The target is a polymerase nucleotidyl transferase domain-containing protein from Clostridium.

Target sequence: MKLIKDSGIDIDMLYDVIALCTFGSYNESCWDKERSDIDVMVLSNTELEWTREMEIEDYLTHHLSVYFNHENIHITFINDFVYPFGEIMISSPNKIILQEERYLDYILGYSSFKRDREYLEIMRDYHLKEGGF

Starting minibinder sequence: PSLAEELNELLKRHFRRYKAARTVESLERVLDDFFFSASPFLGGNEDGKELVRDLAEVYEETKRTAKTKAQWRRGLRKMFRLGRRFLESLQ

Predicted structure:
């Protein structure tokens, strides 16, 4: 497994990107060079216009296909707390953090998002069993 | 809505489908749907006819030669670049 942090990505091309990671089968033993994509996740500051996503995809698919020596690169864009992709970004062992302060903000926001979901599930379950808190 | 607004929404819709597509079959469907939805949209404008011609060339080349997901994706990206370039010319 090649490390994306060693790819020599041009930070100026990615001024609106917080972090990149590999995910899916490439991070696992089941990756098949002949059939599999290398899945790359892009965490952006905000929801991007489709034209900006196309620019980033053009750059990344070209640059990373050369670096990984693999033509099938698939780019997934996230900008909010979409389960399970937020957890995948945070837990990926193969990432590059381009904007550290905003990445820490993302981690903290995602942790709060998870707690809110878990609390609502606990309260619903308690209500169904006991008639409420 | 203006021609530019409608074209932008059409391009955006197909670009989303392109991003979600993970198989040759689904990429081919996006290519087909994109090309055949754009043609009626552009047919009444002289510059739009030129775009349809350019899209047709990329469409036909892609259908004839693409075998891998990467090759299908490159064909679709060429079509999106043509669409973006035309959209910019309307503004």
């Amino acid at each position: 497994m090649k490390l994306i942090k060693d790819s020599g990505i041009d930070i100026d091309m990615l001024y609106d990107v917080i972090a990149l990671c590999t995910f899916g089968s490439y991070n696992e033993s089941c990756w098949d060079k002949e059939r599999s994509d290398i899945d790359v996740m892009v965490l952006s500051n905000t929801e991007l216009e489709w034209t900006r996503e196309m620019e980033i995809e053009d750059y990344l698919t070209h640059h990373l296909s050369v670096y990984f020596n693999h033509e099938n690169i698939h780019i997934t864009f996230i900008n909010d707390f979409v389960y399970p992709f937020g957890e995948i970004m945070i837990s990926s062992p193969n990432k590059i953090i381009l904007q550290e302060e905003r990445y820490l903000d993302y981690i903290l926001g995602y942790s709060s998002f998870k707690r809110d979901r878990e609390y609502l599930e606990i309260m619903r379950d308690y209500h169904l069993k006991e008639g409420g808190f | 809505p203006s021609l530019a607004e409608e074209l932008n929404e059409l391009l955006k819709r197909h670009f989303r489908r392109y991003k979600a597509a993970r198989t040759v079959e689904s990429l081919e469907r996006v290519l087909d749907d994109f090309f055949f939805s754009a043609s009626p949209f552009l047919g009444g404008n002289e510059d739009g006819k030129e775009l349809v011609r350019d899209l047709a060339e990329v469409y036909e080349e892609t259908k004839r030669t693409a075998k891998t997901k990467a090759q299908w994706r490159r064909g679709l990206r060429k079509m999106f670049r043509l669409g973006r370039r035309f959209l910019e010319s309307l503004q």

All structures and outcomes described here are computed, and none has been confirmed by experiment.

Problem: Thr68, in a binder loop, only grazes the target's Glu71. What does p.Thr68Ile do?

Solution: Predicted affinity is essentially unchanged. Ile68 rests against Glu71, and the binder's Ala70 against target Asn72, but the extra contact brings no clear benefit. The parent sequence, meaning the best design so far, changes only when a mutant improves on it.

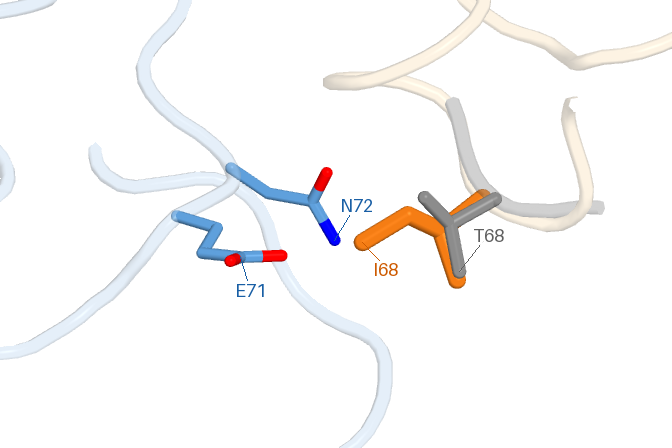
The p.Thr68Ile site, with the old side chain in gray, the new one in orange, and target Glu71 and Asn72 in blue. These views use one predicted model apiece and draw its polar contacts as dashes; only those that persist from model to model count as bonds in the text.

Problem: Arg77, on binder helix 4, forms a salt bridge with target Asp58. How does p.Arg77Asn fare?

Solution: The modelled interaction gets weaker. Asn77 hardly reaches target Glu57 and Asp58, so it is probably too short to make a useful polar contact.

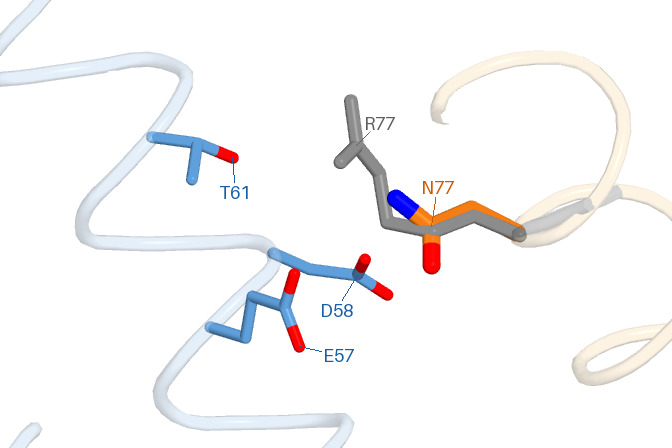
The p.Arg77Asn site with target Glu57, Asp58 and Thr61.

Problem: Phe15, on binder helix 1, lies against target Trp50, Glu53 and Met54. What follows from p.Phe15Lys?

Solution: Predicted affinity decreases sharply. The mutant cannot be placed on the target with confidence, so its contacts are unknown. A charged, flexible lysine is presumably a poor replacement for an aromatic ring covering tryptophan and methionine.

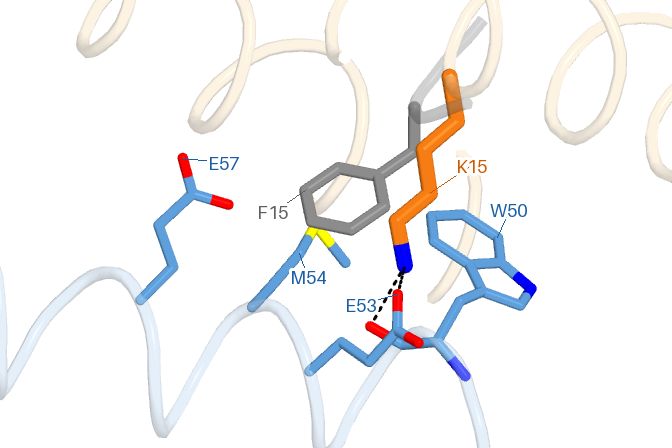
The p.Phe15Lys site with target Trp50, Glu53, Met54 and Glu57.

Problem: Asn8, also on binder helix 1, hydrogen-bonds to target Trp50. What happens with p.Asn8Arg?

Solution: Computed binding goes down. Arg8 touches Trp50 without the hydrogen bond, which may explain the loss. Elsewhere in the binder, Phe80 loses contact with Trp50 and Arg77 meets target Thr61.

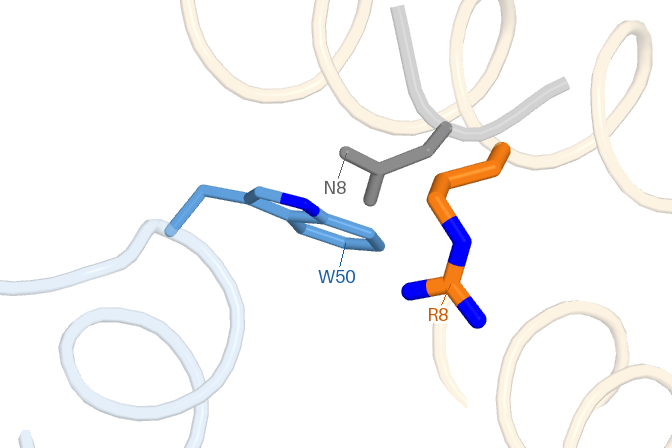
The p.Asn8Arg substitution beside target Trp50.

Problem: Gly48 sits in a binder loop and has no consistent contact with the target. Does p.Gly48Ala matter?

Solution: This mutant is predicted to bind better and becomes the parent sequence. Ala48 makes no lasting contact either, so the interface offers no explanation. Alanine allows fewer backbone conformations than glycine and might steady the loop.

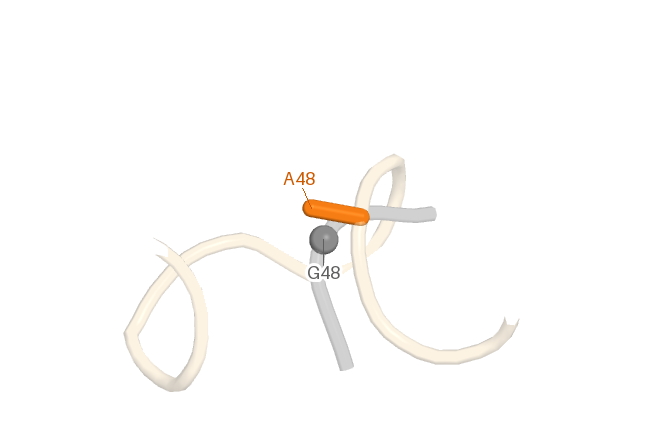
The p.Gly48Ala site, with no target residue near enough to show.

Problem: Arg16, on binder helix 1, just brushes target Glu47. What is the effect of p.Arg16His?

Solution: The substitution is predicted to be tolerated, with no gain to carry forward. His16 has no regular partner on the target, suggesting that the original contact contributes little.

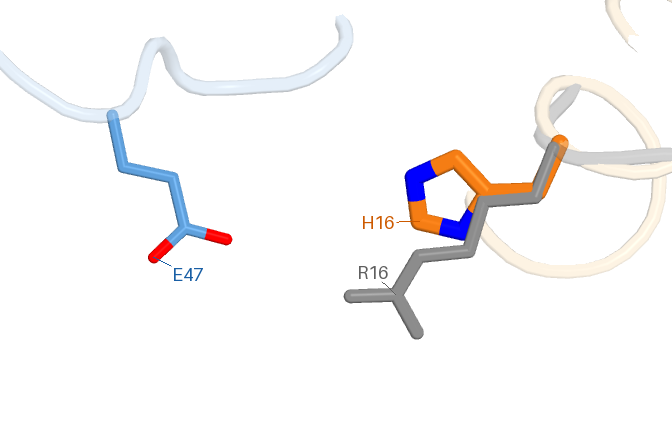
The p.Arg16His substitution with target Glu47.

Problem: The binder's Arg77 still pairs with target Asp58. What about p.Arg77Gln?

Solution: Computed binding holds about level, and arginine stays. Gln77 trades the salt bridge for a hydrogen bond to target Thr61. One methylene longer than asparagine, glutamine seems able to reach a compensating partner.

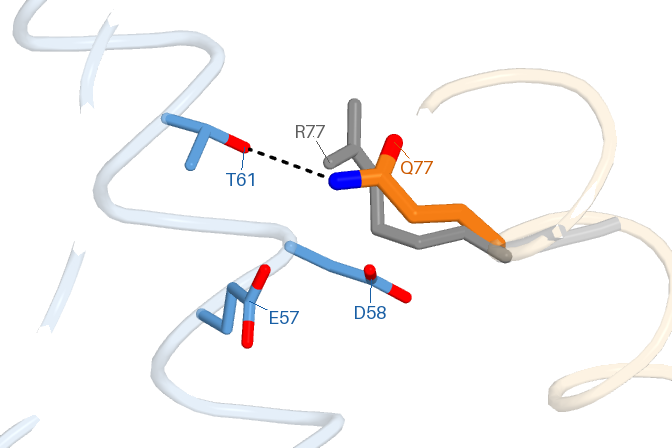
The p.Arg77Gln site with target Glu57, Asp58 and Thr61.

Problem: Lys12, on binder helix 1, leans against target Trp50. How does p.Lys12Thr compare?

Solution: Predicted affinity decreases, although Thr12 still touches Trp50 and binder Arg77 gains a salt bridge to target Glu57. The contacts alone do not explain this. Lysine's long hydrocarbon stem may cover the indole ring better than a short, branched side chain.

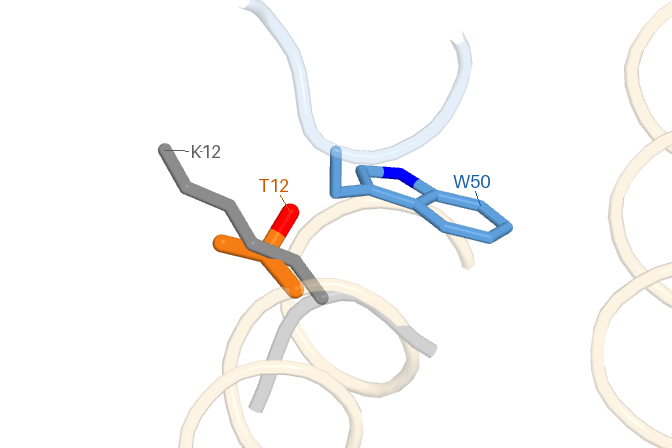
The p.Lys12Thr substitution beside target Trp50.

Problem: What does p.Arg77Lys do at the binder position that bridges to target Asp58?

Solution: The modelled interaction is about as strong as before, so the parent sequence stands. Lys77 keeps the salt bridge and hydrogen-bonds to target Thr61, while binder Ala70 loses its backbone hydrogen bond to target Asn72. One long, positive side chain can apparently stand in for another here.

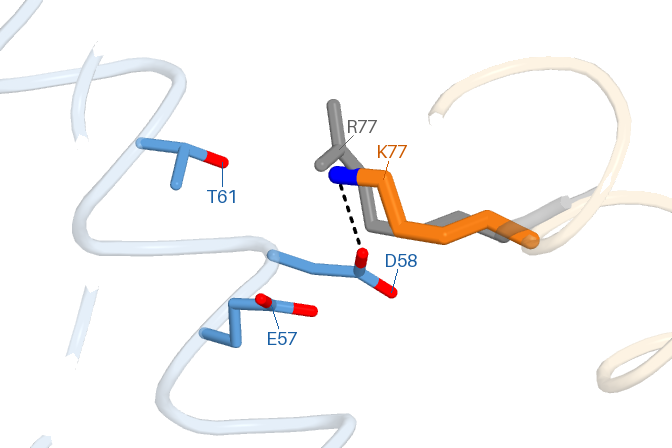
The p.Arg77Lys site with target Glu57, Asp58 and Thr61.

Problem: Tyr18, on binder helix 1, sits against target Glu57 and hydrogen-bonds to it. What comes of p.Tyr18Asn?

Solution: The mutant is predicted to bind worse. Asn18 makes no stable target contact, probably because it lacks tyrosine's reach. The binder also loses the salt bridge from Arg73 to target Asp37 and the contact from Phe80 to target Trp50.

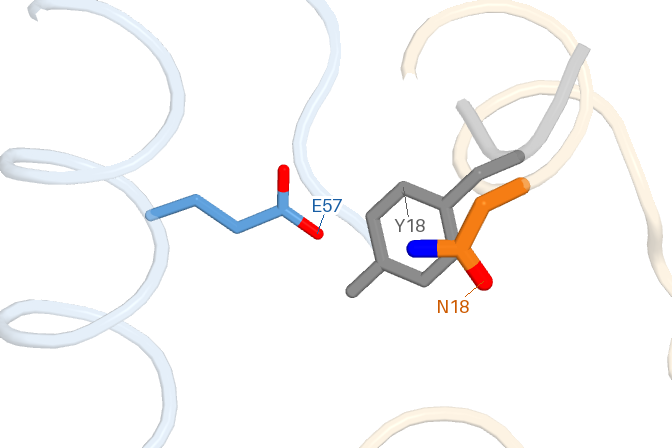
The p.Tyr18Asn substitution with target Glu57.

Problem: Arg22, in a binder loop, forms salt bridges with target Asp37 and Asp39, and both touches and hydrogen-bonds to target His74. How does p.Arg22Glu fare?

Solution: The substitution is predicted to be damaging. Glu22 holds none of these contacts, plausibly because the aspartates repel it. Binder Lys19, Lys69 and Arg73 also change contacts, with Lys19 moving its salt bridge from target Glu53 to Glu57, but this does not make up the loss.

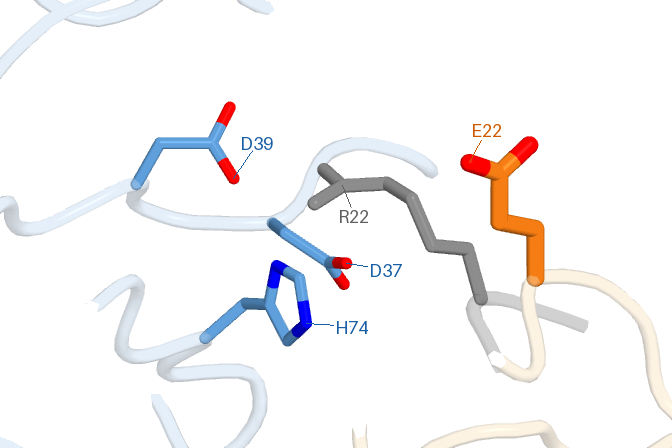
The p.Arg22Glu site with target Asp37, Asp39 and His74.

Problem: Arg84, on binder helix 4, rests on target Thr51 and Met54. What happens with p.Arg84Ala?

Solution: Predicted affinity barely moves, and the substitution is not kept. Ala84 only skims target Trp50, Thr51 and Met54, while binder Arg77 settles against target Asp58. Arginine at 84 appears to offer little net benefit.

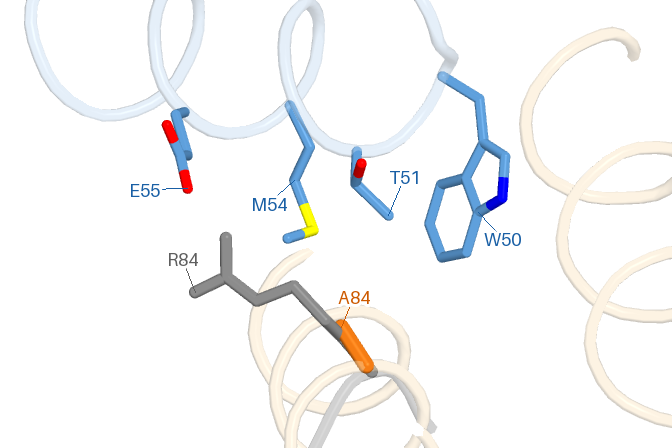
The p.Arg84Ala site with target Trp50, Thr51, Met54 and Glu55.

Problem: Leu87, on binder helix 4, makes glancing contact with target Trp50. Does p.Leu87Glu matter?

Solution: The modelled interaction gets weaker. Glu87 has no persistent target contact, and binder Phe80 no longer lies against Trp50. A charge at the edge of this nonpolar patch may disturb the local packing.

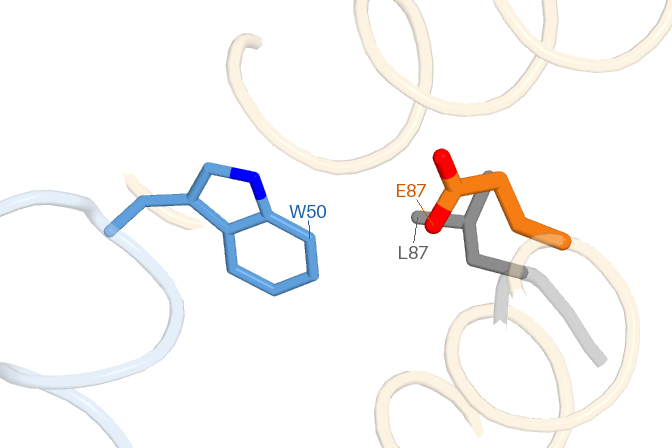
The p.Leu87Glu substitution with target Trp50.

Problem: Lys69, on binder helix 4, forms a salt bridge with target Asp37 and lies against target Asn72. What does p.Lys69Gly do?

Solution: Computed binding goes down. Gly69 loses both contacts, the likely cause, and may also loosen the helix. Shifts elsewhere, including new salt bridges from binder Lys19 and Arg77 to target Glu57, do not compensate.

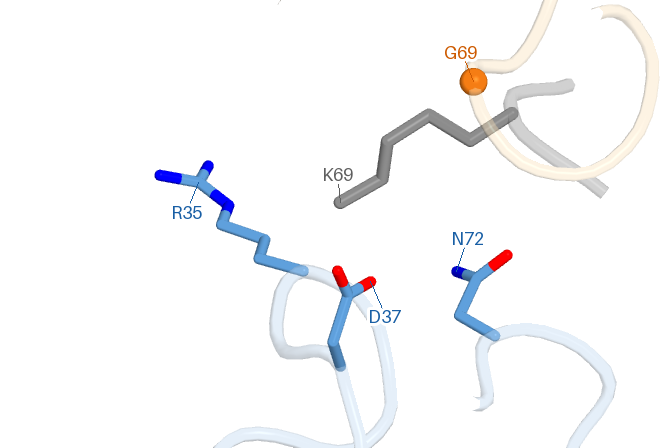
The p.Lys69Gly site with target Arg35, Asp37 and Asn72.

Problem: With binder Arg77 paired to target Asp58 in the parent sequence, what is the effect of p.Arg77Glu?

Solution: Predicted affinity decreases. Glu77 puts a negative charge near target Glu57 and Asp58. Since the similarly sized glutamine is tolerated, repulsion is the likeliest reason.

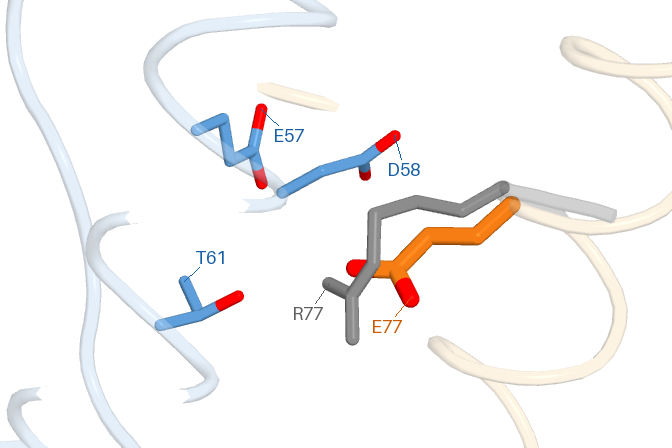
The p.Arg77Glu site with target Glu57, Asp58 and Thr61.

Problem: The binder's Arg84 still contacts target Thr51 and Met54. How does p.Arg84Ile compare?

Solution: Computed binding goes up, and Ile84 joins Ala48 in the parent sequence. It nestles against target Trp50, Thr51 and Met54, while binder Arg77 gains contact with Met54 and binder Phe80 leaves Trp50. Because alanine brings no gain, the benefit probably comes from added nonpolar packing more than from removing the charge.

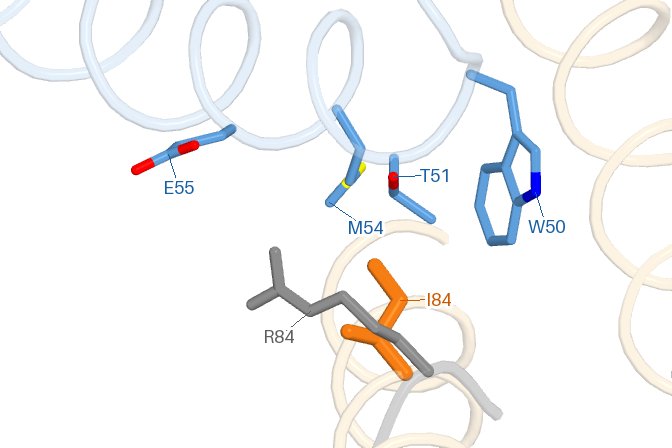
The p.Arg84Ile site with target Trp50, Thr51, Met54 and Glu55.

Problem: Leu3, early in binder helix 1, has no consistent target contact. What follows from p.Leu3Phe?

Solution: The substitution is predicted to be advantageous and is kept. Phe3 has no steady partner on the target either, but binder Lys19 switches its salt bridge from target Glu53 to Glu57, lies against that residue and hydrogen-bonds to the backbone of target Ile75. A similar switch occurs in mutants predicted to bind worse, so the cause is unclear and presumably indirect.

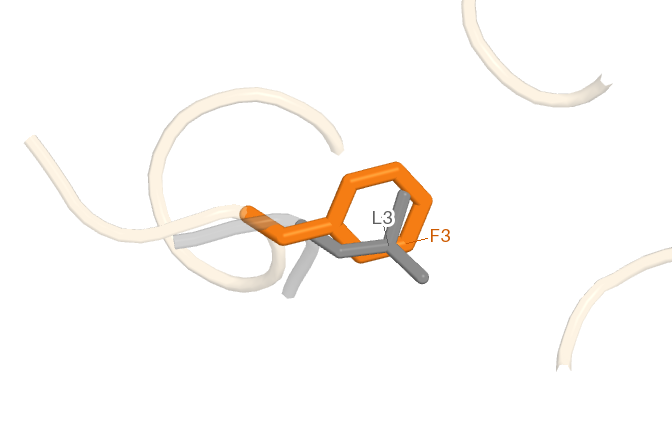
The p.Leu3Phe site, with no target residue near enough to show.

The best design overall carries p.Leu3Phe/p.Gly48Ala/p.Arg84Ile and is predicted to bind far better than the starting sequence, with a confidently modelled interface.

Final sequence: PSFAEELNELLKRHFRRYKAARTVESLERVLDDFFFSASPFLGGNEDAKELVRDLAEVYEETKRTAKTKAQWRRGLRKMFRLGIRFLESLQ

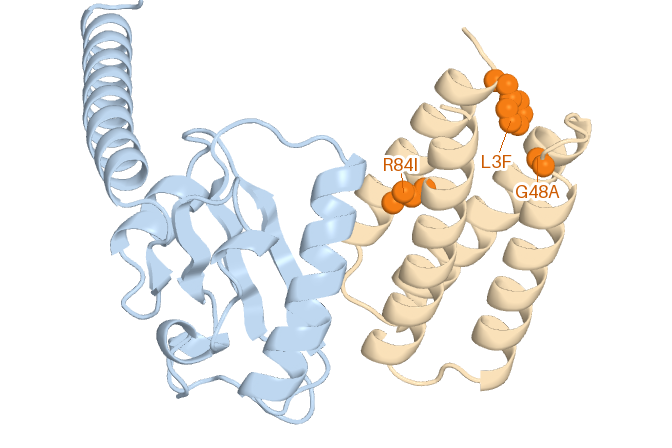
The final complex, with the target in pale blue, the binder in pale orange and the p.Leu3Phe/p.Gly48Ala/p.Arg84Ile side chains as orange spheres.

The predictions favor a binder that covers the target's Trp50 and Met54 with nonpolar surface. On the binder, that means aromatic Phe15, the long stem of Lys12 and a substantial hydrophobic residue such as isoleucine at 84, with Asn8 supplying a hydrogen bond and Leu87 at the rim. Binder Leu11 and Phe80 also line this patch, though neither is varied here.

The target's acidic residues call for long, positive or hydrogen-bonding partners. Binder Arg22 and Lys69 engage the region around target Asp37, and binder Tyr18 and Lys19 reach target Glu57. Near target Asp58, binder position 77 accepts arginine, lysine or glutamine. The binder's Arg73 and Arg81 add salt bridges whose importance, like that of Lys19, is untested. Away from the interface, the predictions prefer Phe3 and Ala48.

The binder changes to avoid, by the same predictions, are lysine at 15, arginine at 8, negative charge at 22, 77 or 87, and short side chains at 12, 18, 69 or 77.